# Nanobody mutations against a Nocardia SagB-type enzyme

The target is a SagB-type dehydrogenase family enzyme from Nocardia, possibly just one domain of it.

Target sequence: MRRRTVRDFAERPITAEAAGQLLWAAQGLVDGEHRTTPSAGGLYPLSVALTAGNVDGISPGVYHYEPTAHRLLCRSDEDPRGALRDAAIDDQPWLATAPAVLVLTADIDRATDHFADQPPHGRRGERYAYIETGHAAQNVYLQATALGLGTVLVGGFDETRLVTTIPALCPAGHRPTALLPVGHPAGPRSGGSPLDGR

Starting nanobody (VHH), numbered sequentially along the chain: QVQLQESGGGSVQAGGSLTLSCAASGYSNIINTIGWFRQAPGKENEGVAAILSFGGSTTYADSVKGRFTISRDNAKDTVYLRMNSLKPEDTAIYYCASLGLFRRLSKEPDYWGQGTQVTVSS

Here is the predicted structure of the unmutated complex.
């Protein structure tokens, strides 16, 4: 199986159903207790936000995913794509052109407190939160591939600028851990021109 | 907090029409699917139709395709089920339900309304 890192998205929207499947892959509820991404000690310190720019059935804005009801809660009606691009370190234009970005966030302090008495002291919970971020991102990659969509993991972003520019992005006490722009690939070779890094 | 309230049920002769309404208060900031389900006497719940928020895709059970139409008025936060060419077998309690982001009528709903009776006499 060939994993697809995609940085060049067609202008075509994704559907709300596709966004829902990607959100479920990241943090969906499986059996009333567990999520699709495993969590150390069953703590589940992660959350997922959706920044929608071009999603059929979802107005541009910032939404928080609610696993228990499998739904989105609107937190802002401002189109966040420009702020996302500005917060990325190396001018990554695909953040502004992707139809949607999944934003993984974590309550690092809660994870740290939960594992405070275990080696490495004070740092085990944070380690688990970032490992779990990787698991969630990989689940999004696999689900995107199954849907004929592409994504890329963006770990290079200015956290302070991101959260001050998009104050609704993270739940209280969370900080962003990864950005995953998703969309239809622009095409193999011929469809890549408009958005490639020239 | 979300609430679903059905209205518009009643009695009608076979071949007639009714329109059901579902007031979906508390859904103004929520992206989800709203569906209609029904329970006929002595039968299990059956999915009838579903619609995604903001004028999205619709889904219908085979037994009602071409006769029923689901629609949404986002300004009034109301989902409608227009039922034409009604048959005695459409007699049931009709429920409005929230399905989250799923559109499939086979998915168990997250939350139900109280129901409204539709009776179709021959």
């Amino acid at each position: 199986m060939r994993r697809r890192t995609v940085r060049d998205f067609a202008e075509r929207p994704i559907t709300a159903e596709a966004a829902g499947q990607l959100l479920w892959a990241a943090q969906g509820l499986v059996d009333g207790e567990h999520r699709t991404t495993p969590s150390a000690g069953g703590l589940y310190p992660l959350s997922v936000a959706l920044t929608a720019g071009n999603v059929d059935g979802i107005s541009p804005g910032v939404y928080h995913y609610e696993p228990t009801a499998h739904r989105l809660l609107c937190r802002s009606d401002e189109d966040p794509r420009g702020a996302l691009r500005d917060a990325a370190i190396d001018d990554q234009p695909w953040l502004a052109t992707a139809p949607a970005v999944l934003v993984l966030t974590a309550d690092i302090d809660r994870a740290t407190d939960h594992f405070a008495d275990q080696p490495p002291h004070g740092r085990r919970g944070e380690r688990y939160a970032y490992i779990e971020t990787g698991h969630a991102a990989q689940n999004v990659y696999l689900q995107a591939t199954a849907l004929g969509l592409g994504t890329v993991l963006v770990g290079g972003f200015d956290e302070t600028r991101l959260v001050t520019t998009i104050p609704a992005l993270c739940p209280a006490g969370h900080r962003p851990t990864a950005l995953l722009p998703v969309g239809h690939p622009a095409g193999p070779r011929s469809g890549g021109s408009p958005l490639d890094g020239r | 907090q979300v609430q679903l309230q059905e209205s518009g049920g009643g009695s009608v002769q076979a071949g007639g029409s009714l329109t059901l309404s579902c007031a979906a208060s508390g859904y103004s900031n929520i992206i989800n699917t709203i569906g209609w389900f029904r329970q006929a006497p002595g039968k299990e719940n059956e999915g009838v139709a579903a619609i995604l928020s903001f004028g999205g895709s619709t889904t219908y059970a085979d037994s009602v395709k071409g006769r029923f139409t689901i629609s949404r008025d986002n300004a009034k936060d109301t989902v409608y089920l227009r039922m034409n060419s009604l048959k005695p077998e459409d007699t049931a309690i009709y429920y409005c339900a929230s399905l989250g982001l799923f559109r499939r009528l086979s998915k168990e709903p997250d939350y139900w309304g109280q129901g409204t009776q539709v009776t179709v006499s021959s």

Every structure and binding change described here is a computational prediction, not an experimental observation.

## The loops around target His70 and Gly57

What is the likely effect of alanine in place of Gly100, in the nanobody's CDR3? Likely a large loss in binding compared with the parent, meaning the best design so far, here the starting one. Gly100 only grazes the target's Ala69 and His70, yet the mutant cannot be placed on the target with confidence. Glycine fits tight spaces and allows backbone angles that other residues resist, so even an added methyl group may crowd or reshape this loop.

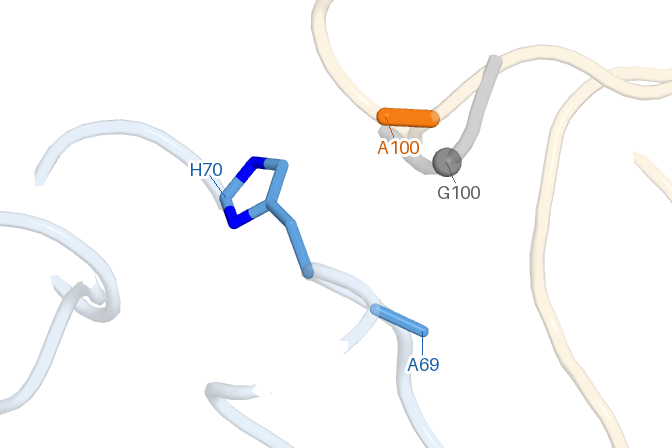
Alanine in place of nanobody Gly100 near target Ala69 and His70, with the old side chain gray, the new one orange and target residues blue, as in all the close-ups. In every panel, a dashed line is a polar contact in that particular model; some don't hold up in repeat predictions, and the text doesn't count them.

Is there any binding penalty from serine in place of Gly100 together with tyrosine in place of Phe102? Yes, a large one is predicted. In the parent, Phe102 rests against the target's His70, but the mutant has no reliable bound arrangement. Either mutation could be responsible, although the alanine result suggests that position 100 tolerates a side chain poorly.

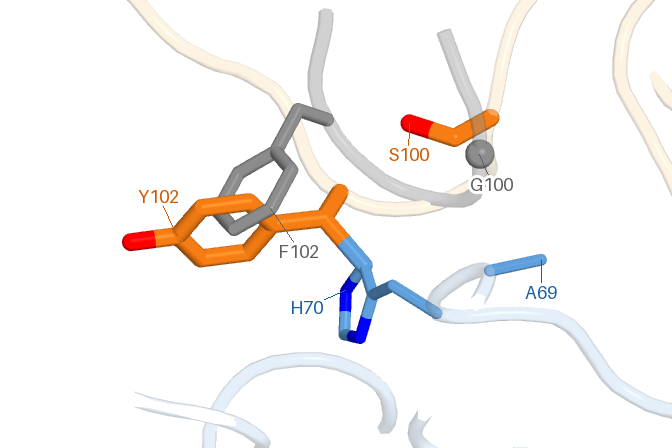
Serine in place of Gly100 and tyrosine in place of Phe102, with target Ala69 and His70.

With tyrosine in place of Phe54 in CDR2, does the mutant retain, exceed or fall short of the parent's binding? It is predicted to retain it. Both rings just brush Gly57 in a target loop, and the added hydroxyl appears to find no partner. The parent stays.

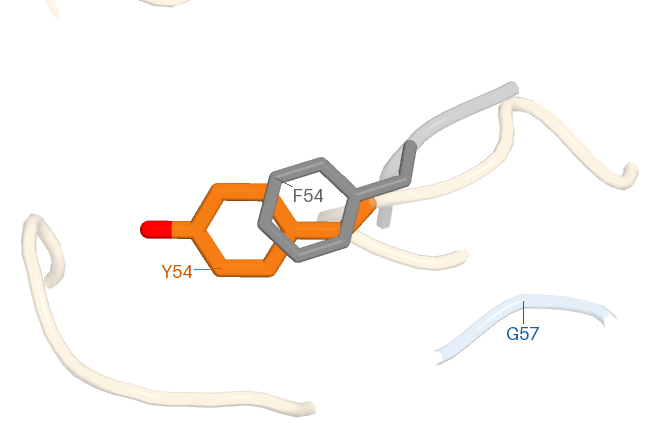
Tyrosine in place of Phe54, beside target Gly57.

What would threonine in place of Leu99, back in CDR3, be expected to do? Probably weaken binding sharply. Leu99 has no lasting contact with the target and the mutant's placement is uncertain, so contacts do not explain the result. Perhaps the leucine supports the loop from within, which a shorter, more polar side chain could fail to do.

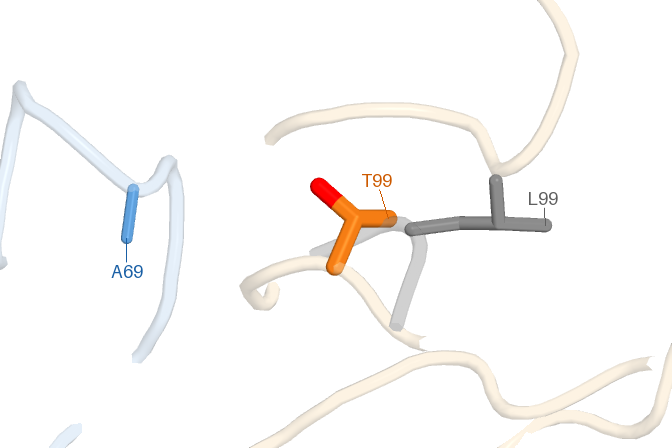
Threonine in place of Leu99, overlaid on the parent's pose, with target Ala69.

Does valine in place of Phe102 cost any binding? No, the prediction is a gain. The phenyl ring lay against the target's His70, whereas valine only skims His70 and Glu17. Less contact is better here, possibly because a compact residue branched at its beta carbon helps the neighbouring CDR3 residues settle. This mutant becomes the parent.

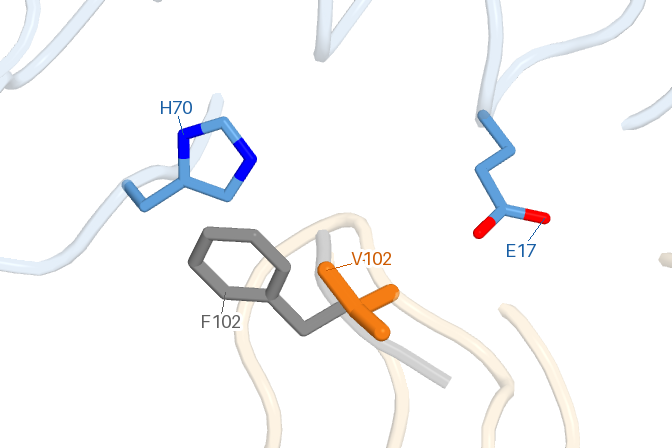
Valine in place of Phe102, with target Glu17 and His70.

## CDR3 between the target's helix and strand

How does a mutant with isoleucine in place of Leu101 and leucine in place of Arg104 compare with this parent? Its predicted binding falls far short, and no dependable complex emerges. In the parent, Leu101 nestles against Gly20 on a target helix and His70, Arg71 and Leu72 on a strand, and its backbone hydrogen-bonds to that of His70. Arg104 forms a salt bridge with the target's Glu17. The mutant reshapes a central hydrophobic contact and removes a charge pair at once, so this comparison cannot separate the two.

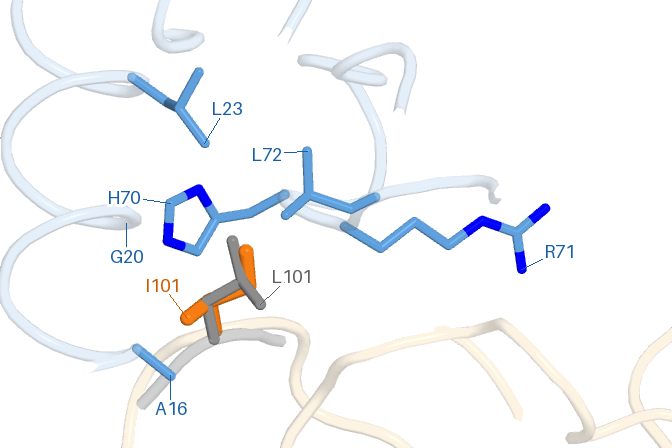
Isoleucine in place of Leu101, with target Ala16, Gly20, Leu23, His70, Arg71 and Leu72.

What is the likely effect of proline in place of the nanobody's Ser57 in CDR2, along with leucine in place of Arg103? Likely a gain in binding. Arg103 formed a salt bridge with the target's Glu17 in the starting design, but hardly reaches it in the current parent. Leu103 hydrogen-bonds to Glu17 through its backbone, which requires no charged side chain. Neither serine nor proline at 57 keeps contact with the target, though proline might stiffen CDR2. The credit belongs to the pair, and both are carried forward.

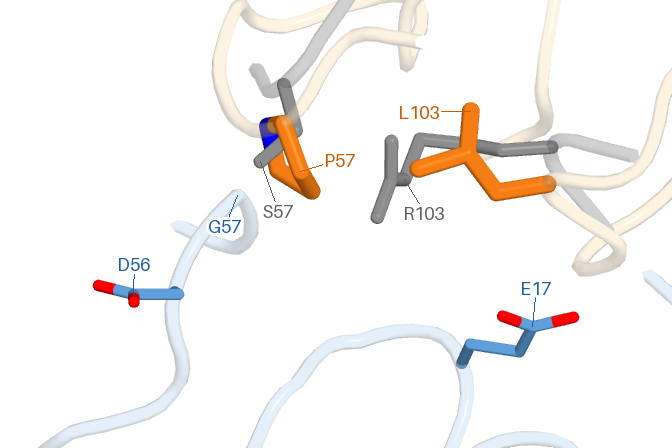
Leucine in place of Arg103 and proline in place of Ser57, with target Glu17, Asp56 and Gly57.

Is any penalty expected from tyrosine in place of Leu101? Yes, a heavy one. Leucine fits against the target's Gly20 and the stretch from His70 to Leu72, while the tyrosine mutant finds no convincing fit. A long, rigid ring with a polar tip may be too much for the space between helix and strand.

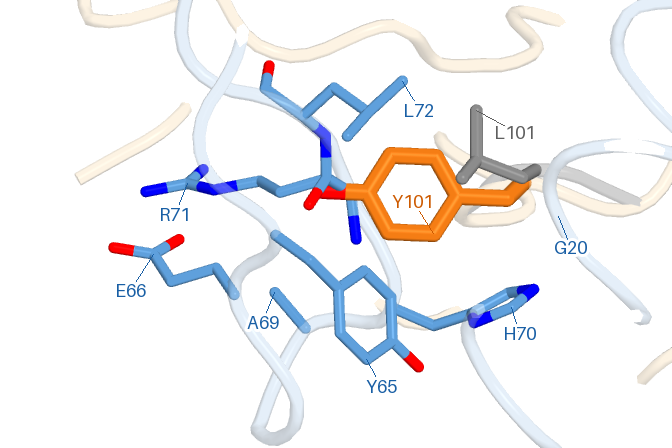
Tyrosine in place of Leu101, overlaid on the parent's pose, with target Gly20, Tyr65, Glu66 and Ala69 through Leu72.

## CDR2 and CDR1 along the target's loop and strand

Does tyrosine in place of Leu52, combined with glutamine in place of Phe54, match, beat or trail the parent? It trails in predicted binding. Leu52 sat against the target's Gly57, while Tyr52 lies on Ala16 and hydrogen-bonds to the backbone of Glu17. Gln54 trades the ring's faint touch on Gly57 for hydrogen bonding with the target's Ser59, including its backbone. Meanwhile, the backbone bond from nanobody Leu103 to Glu17 disappears. New hydrogen bonds need not pay off if they disturb the fit elsewhere.

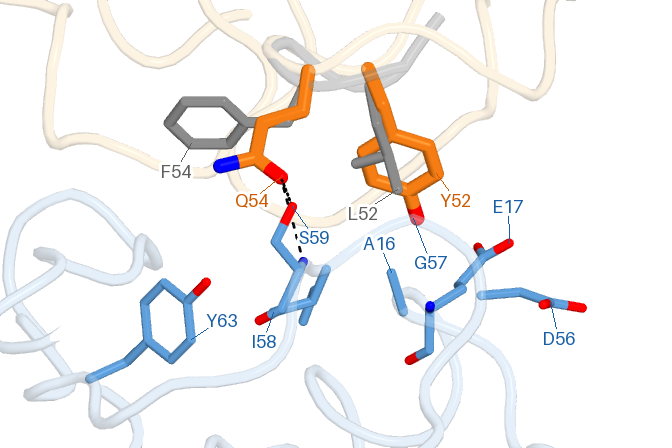
Tyrosine in place of Leu52 and glutamine in place of Phe54, with target Ala16, Glu17, Asp56 through Ser59, and Tyr63.

What should we expect from leucine in place of Ile31 in CDR1, with alanine in place of Gly55 in CDR2? Likely a loss in binding. Ile31 fills a largely hydrophobic patch formed by the target's Ile58, Tyr63 and Leu72, and pairs backbone to backbone with Leu72. Leucine keeps most of this but no longer packs against Tyr63. Ala55 brushes the target's Gly57, where glycine had no steady contact, and Leu103 again loses its bond to Glu17. Either mutation could contribute to the loss.

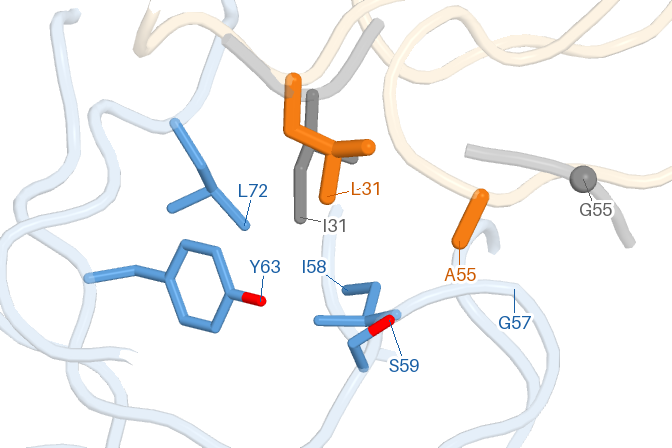
Leucine in place of Ile31 and alanine in place of Gly55, with target Gly57, Ile58, Ser59, Tyr63 and Leu72.

Does isoleucine in place of Asn29 in CDR1 carry a binding penalty? Yes, a severe one is predicted, and the mutant's position on the target becomes uncertain. Asn29 makes a backbone hydrogen bond with the backbone of the target's Cys74. Isoleucine has the same backbone atoms, so the trouble may be conformational: asparagine readily adopts turn geometries that a beta-branched residue disfavors.

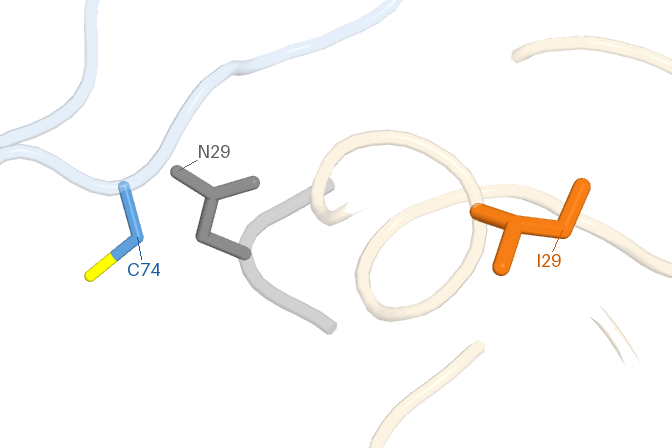
Isoleucine in place of Asn29, overlaid on the parent's pose, with target Cys74.

Does tyrosine in place of Leu52, on its own, retain, exceed or fall short of the parent's binding? It is predicted to fall far short. The parent holds Leu52 against the target's Gly57, but the mutant has no trustworthy bound structure. The larger ring seems a poor fit here. Since the earlier double mutant fared less badly, Gln54 may have partly compensated for it.

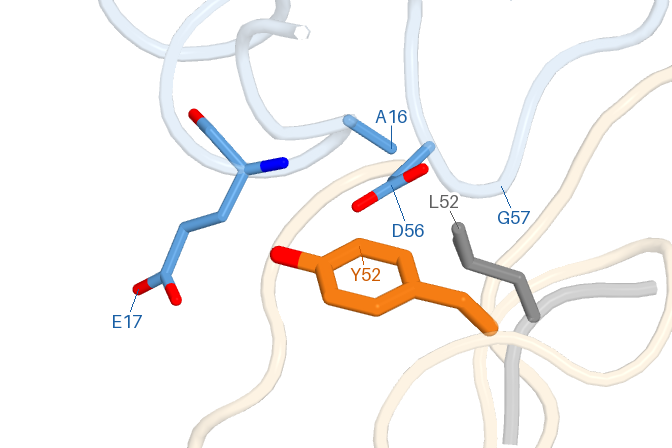
Tyrosine in place of Leu52, with target Ala16, Glu17, Asp56 and Gly57.

## Side chains facing target Leu72, Glu17 and Gly57

What is the likely effect of isoleucine in place of Leu101 alone? Likely a gain in binding. Isoleucine keeps the packing against the target's Gly20, His70, Arg71 and Leu72, preserves the backbone pairing with His70, and adds further hydrogen bonding from its backbone to that residue. Elsewhere, nanobody Leu52 comes away from the target's Gly57. Beta branching favors an extended backbone, which may suit pairing with a strand. The result casts suspicion on Leu104 in the earlier double mutant, though the parent has also changed since then. The Ile101 mutant becomes the parent.

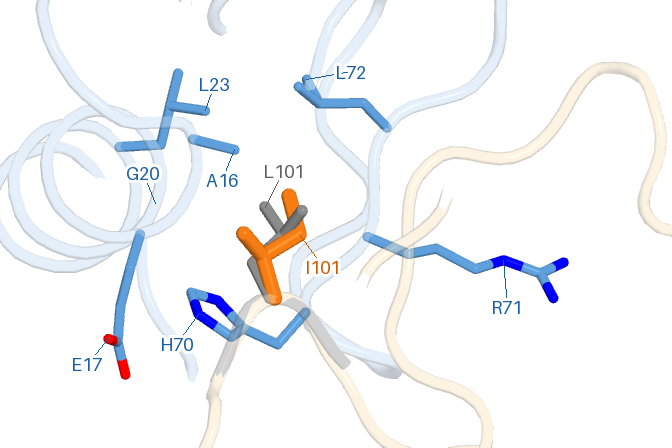
Isoleucine in place of Leu101, with target Ala16, Glu17, Gly20, Leu23, His70, Arg71 and Leu72.

Is there any penalty for leucine in place of Ile31 by itself? Yes, predicted binding drops steeply. Leucine still meets the target's Ile58, Tyr63 and Leu72 and keeps the backbone bond to Leu72, so local contacts do not explain it. Farther away, Leu52 loses the packing it has on target Ala16 in this parent, and Ile101 loses its added bond to His70. Both Leu31 mutants do worse than their parents, suggesting that isoleucine's shape helps set how the whole nanobody sits.

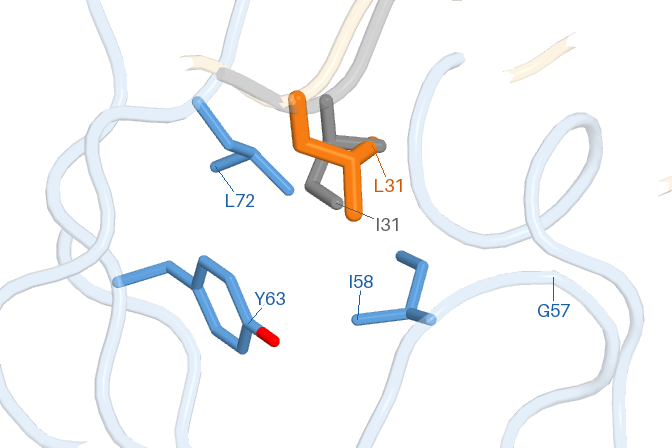
Leucine in place of Ile31, with target Gly57, Ile58, Tyr63 and Leu72.

Where does leucine in place of Val102 leave binding relative to the parent? Far below it, by prediction. Either side chain makes only glancing contact with the target's Glu17. However, the neighbouring Ile101 gives up its added bond to His70, and Leu52 returns to the target's Gly57. Valine has now outperformed both phenylalanine and leucine, consistent with a small, beta-branched residue shaping the loop.

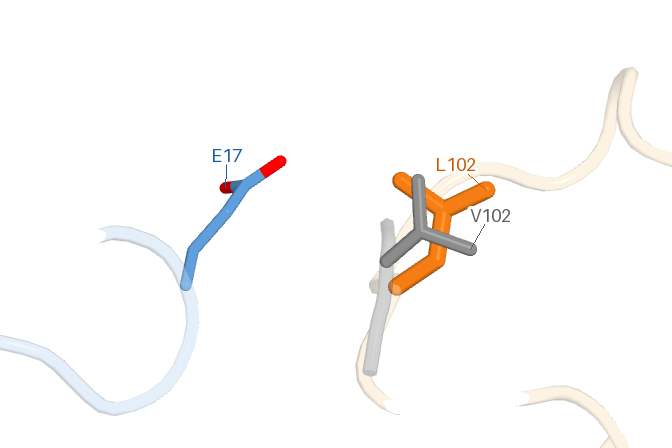
Leucine in place of Val102, beside target Glu17.

What does threonine in place of Phe54 probably do? Likely no real change in binding. Threonine packs against the target's Gly57 and hydrogen-bonds to its backbone, where phenylalanine only brushed it. These contacts bring no clear benefit, perhaps because a hydrogen bond near the solvent merely replaces one to water. The parent keeps Phe54.

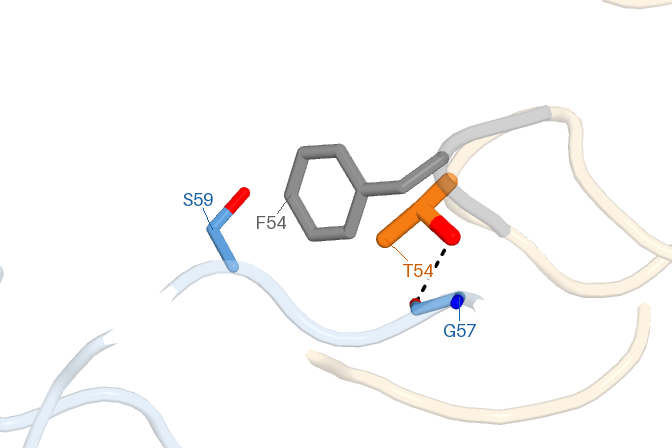
Threonine in place of Phe54, with target Gly57 and Ser59.

## The assembled interface

The best design overall carries proline in place of Ser57, isoleucine in place of Leu101, valine in place of Phe102 and leucine in place of Arg103. It is predicted to bind far better than the starting nanobody, with moderate confidence in the modelled interface.

Its sequence: QVQLQESGGGSVQAGGSLTLSCAASGYSNIINTIGWFRQAPGKENEGVAAILSFGGPTTYADSVKGRFTISRDNAKDTVYLRMNSLKPEDTAIYYCASLGIVLRLSKEPDYWGQGTQVTVSS

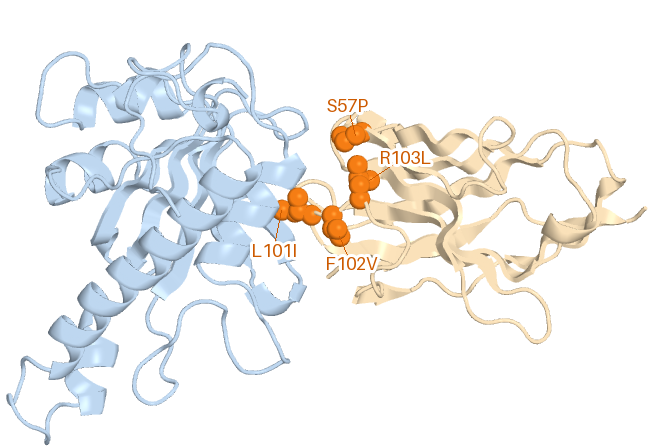
The whole final complex, with the target pale blue, the nanobody pale orange and the side chains that differ from the start as orange spheres.

So what does this target want from a binder? The predictions favor backbone pairing along its strand from His70 to Cys74, supported by closely fitted aliphatic side chains. In CDR1, Asn29 bonds to target Cys74, Ile30 packs against Arg71 and Leu73, and Ile31 bonds to Leu72 while filling the patch beside Ile58 and Tyr63. In CDR3, Ile101 bonds to His70 and sits between that strand and Gly20. Around this core, nanobody Leu52 rests on target Ala16, Asp110 lies against Ala69, and the backbone of Leu103 bonds to Glu17.

The predictions also favor keeping residues that appear to shape CDR3: leucine at 99, glycine at 100 and a compact valine at 102. Pro57 and Leu103 are supported only as a pair, and Arg104 is more safely left alone. Position 54 is tolerant, accepting phenylalanine, tyrosine or threonine. They argue against tyrosine at 52 or 101, isoleucine at 29, and leucine at 31 or 102, where even a modest change in hydrophobic shape is predicted to cost a great deal.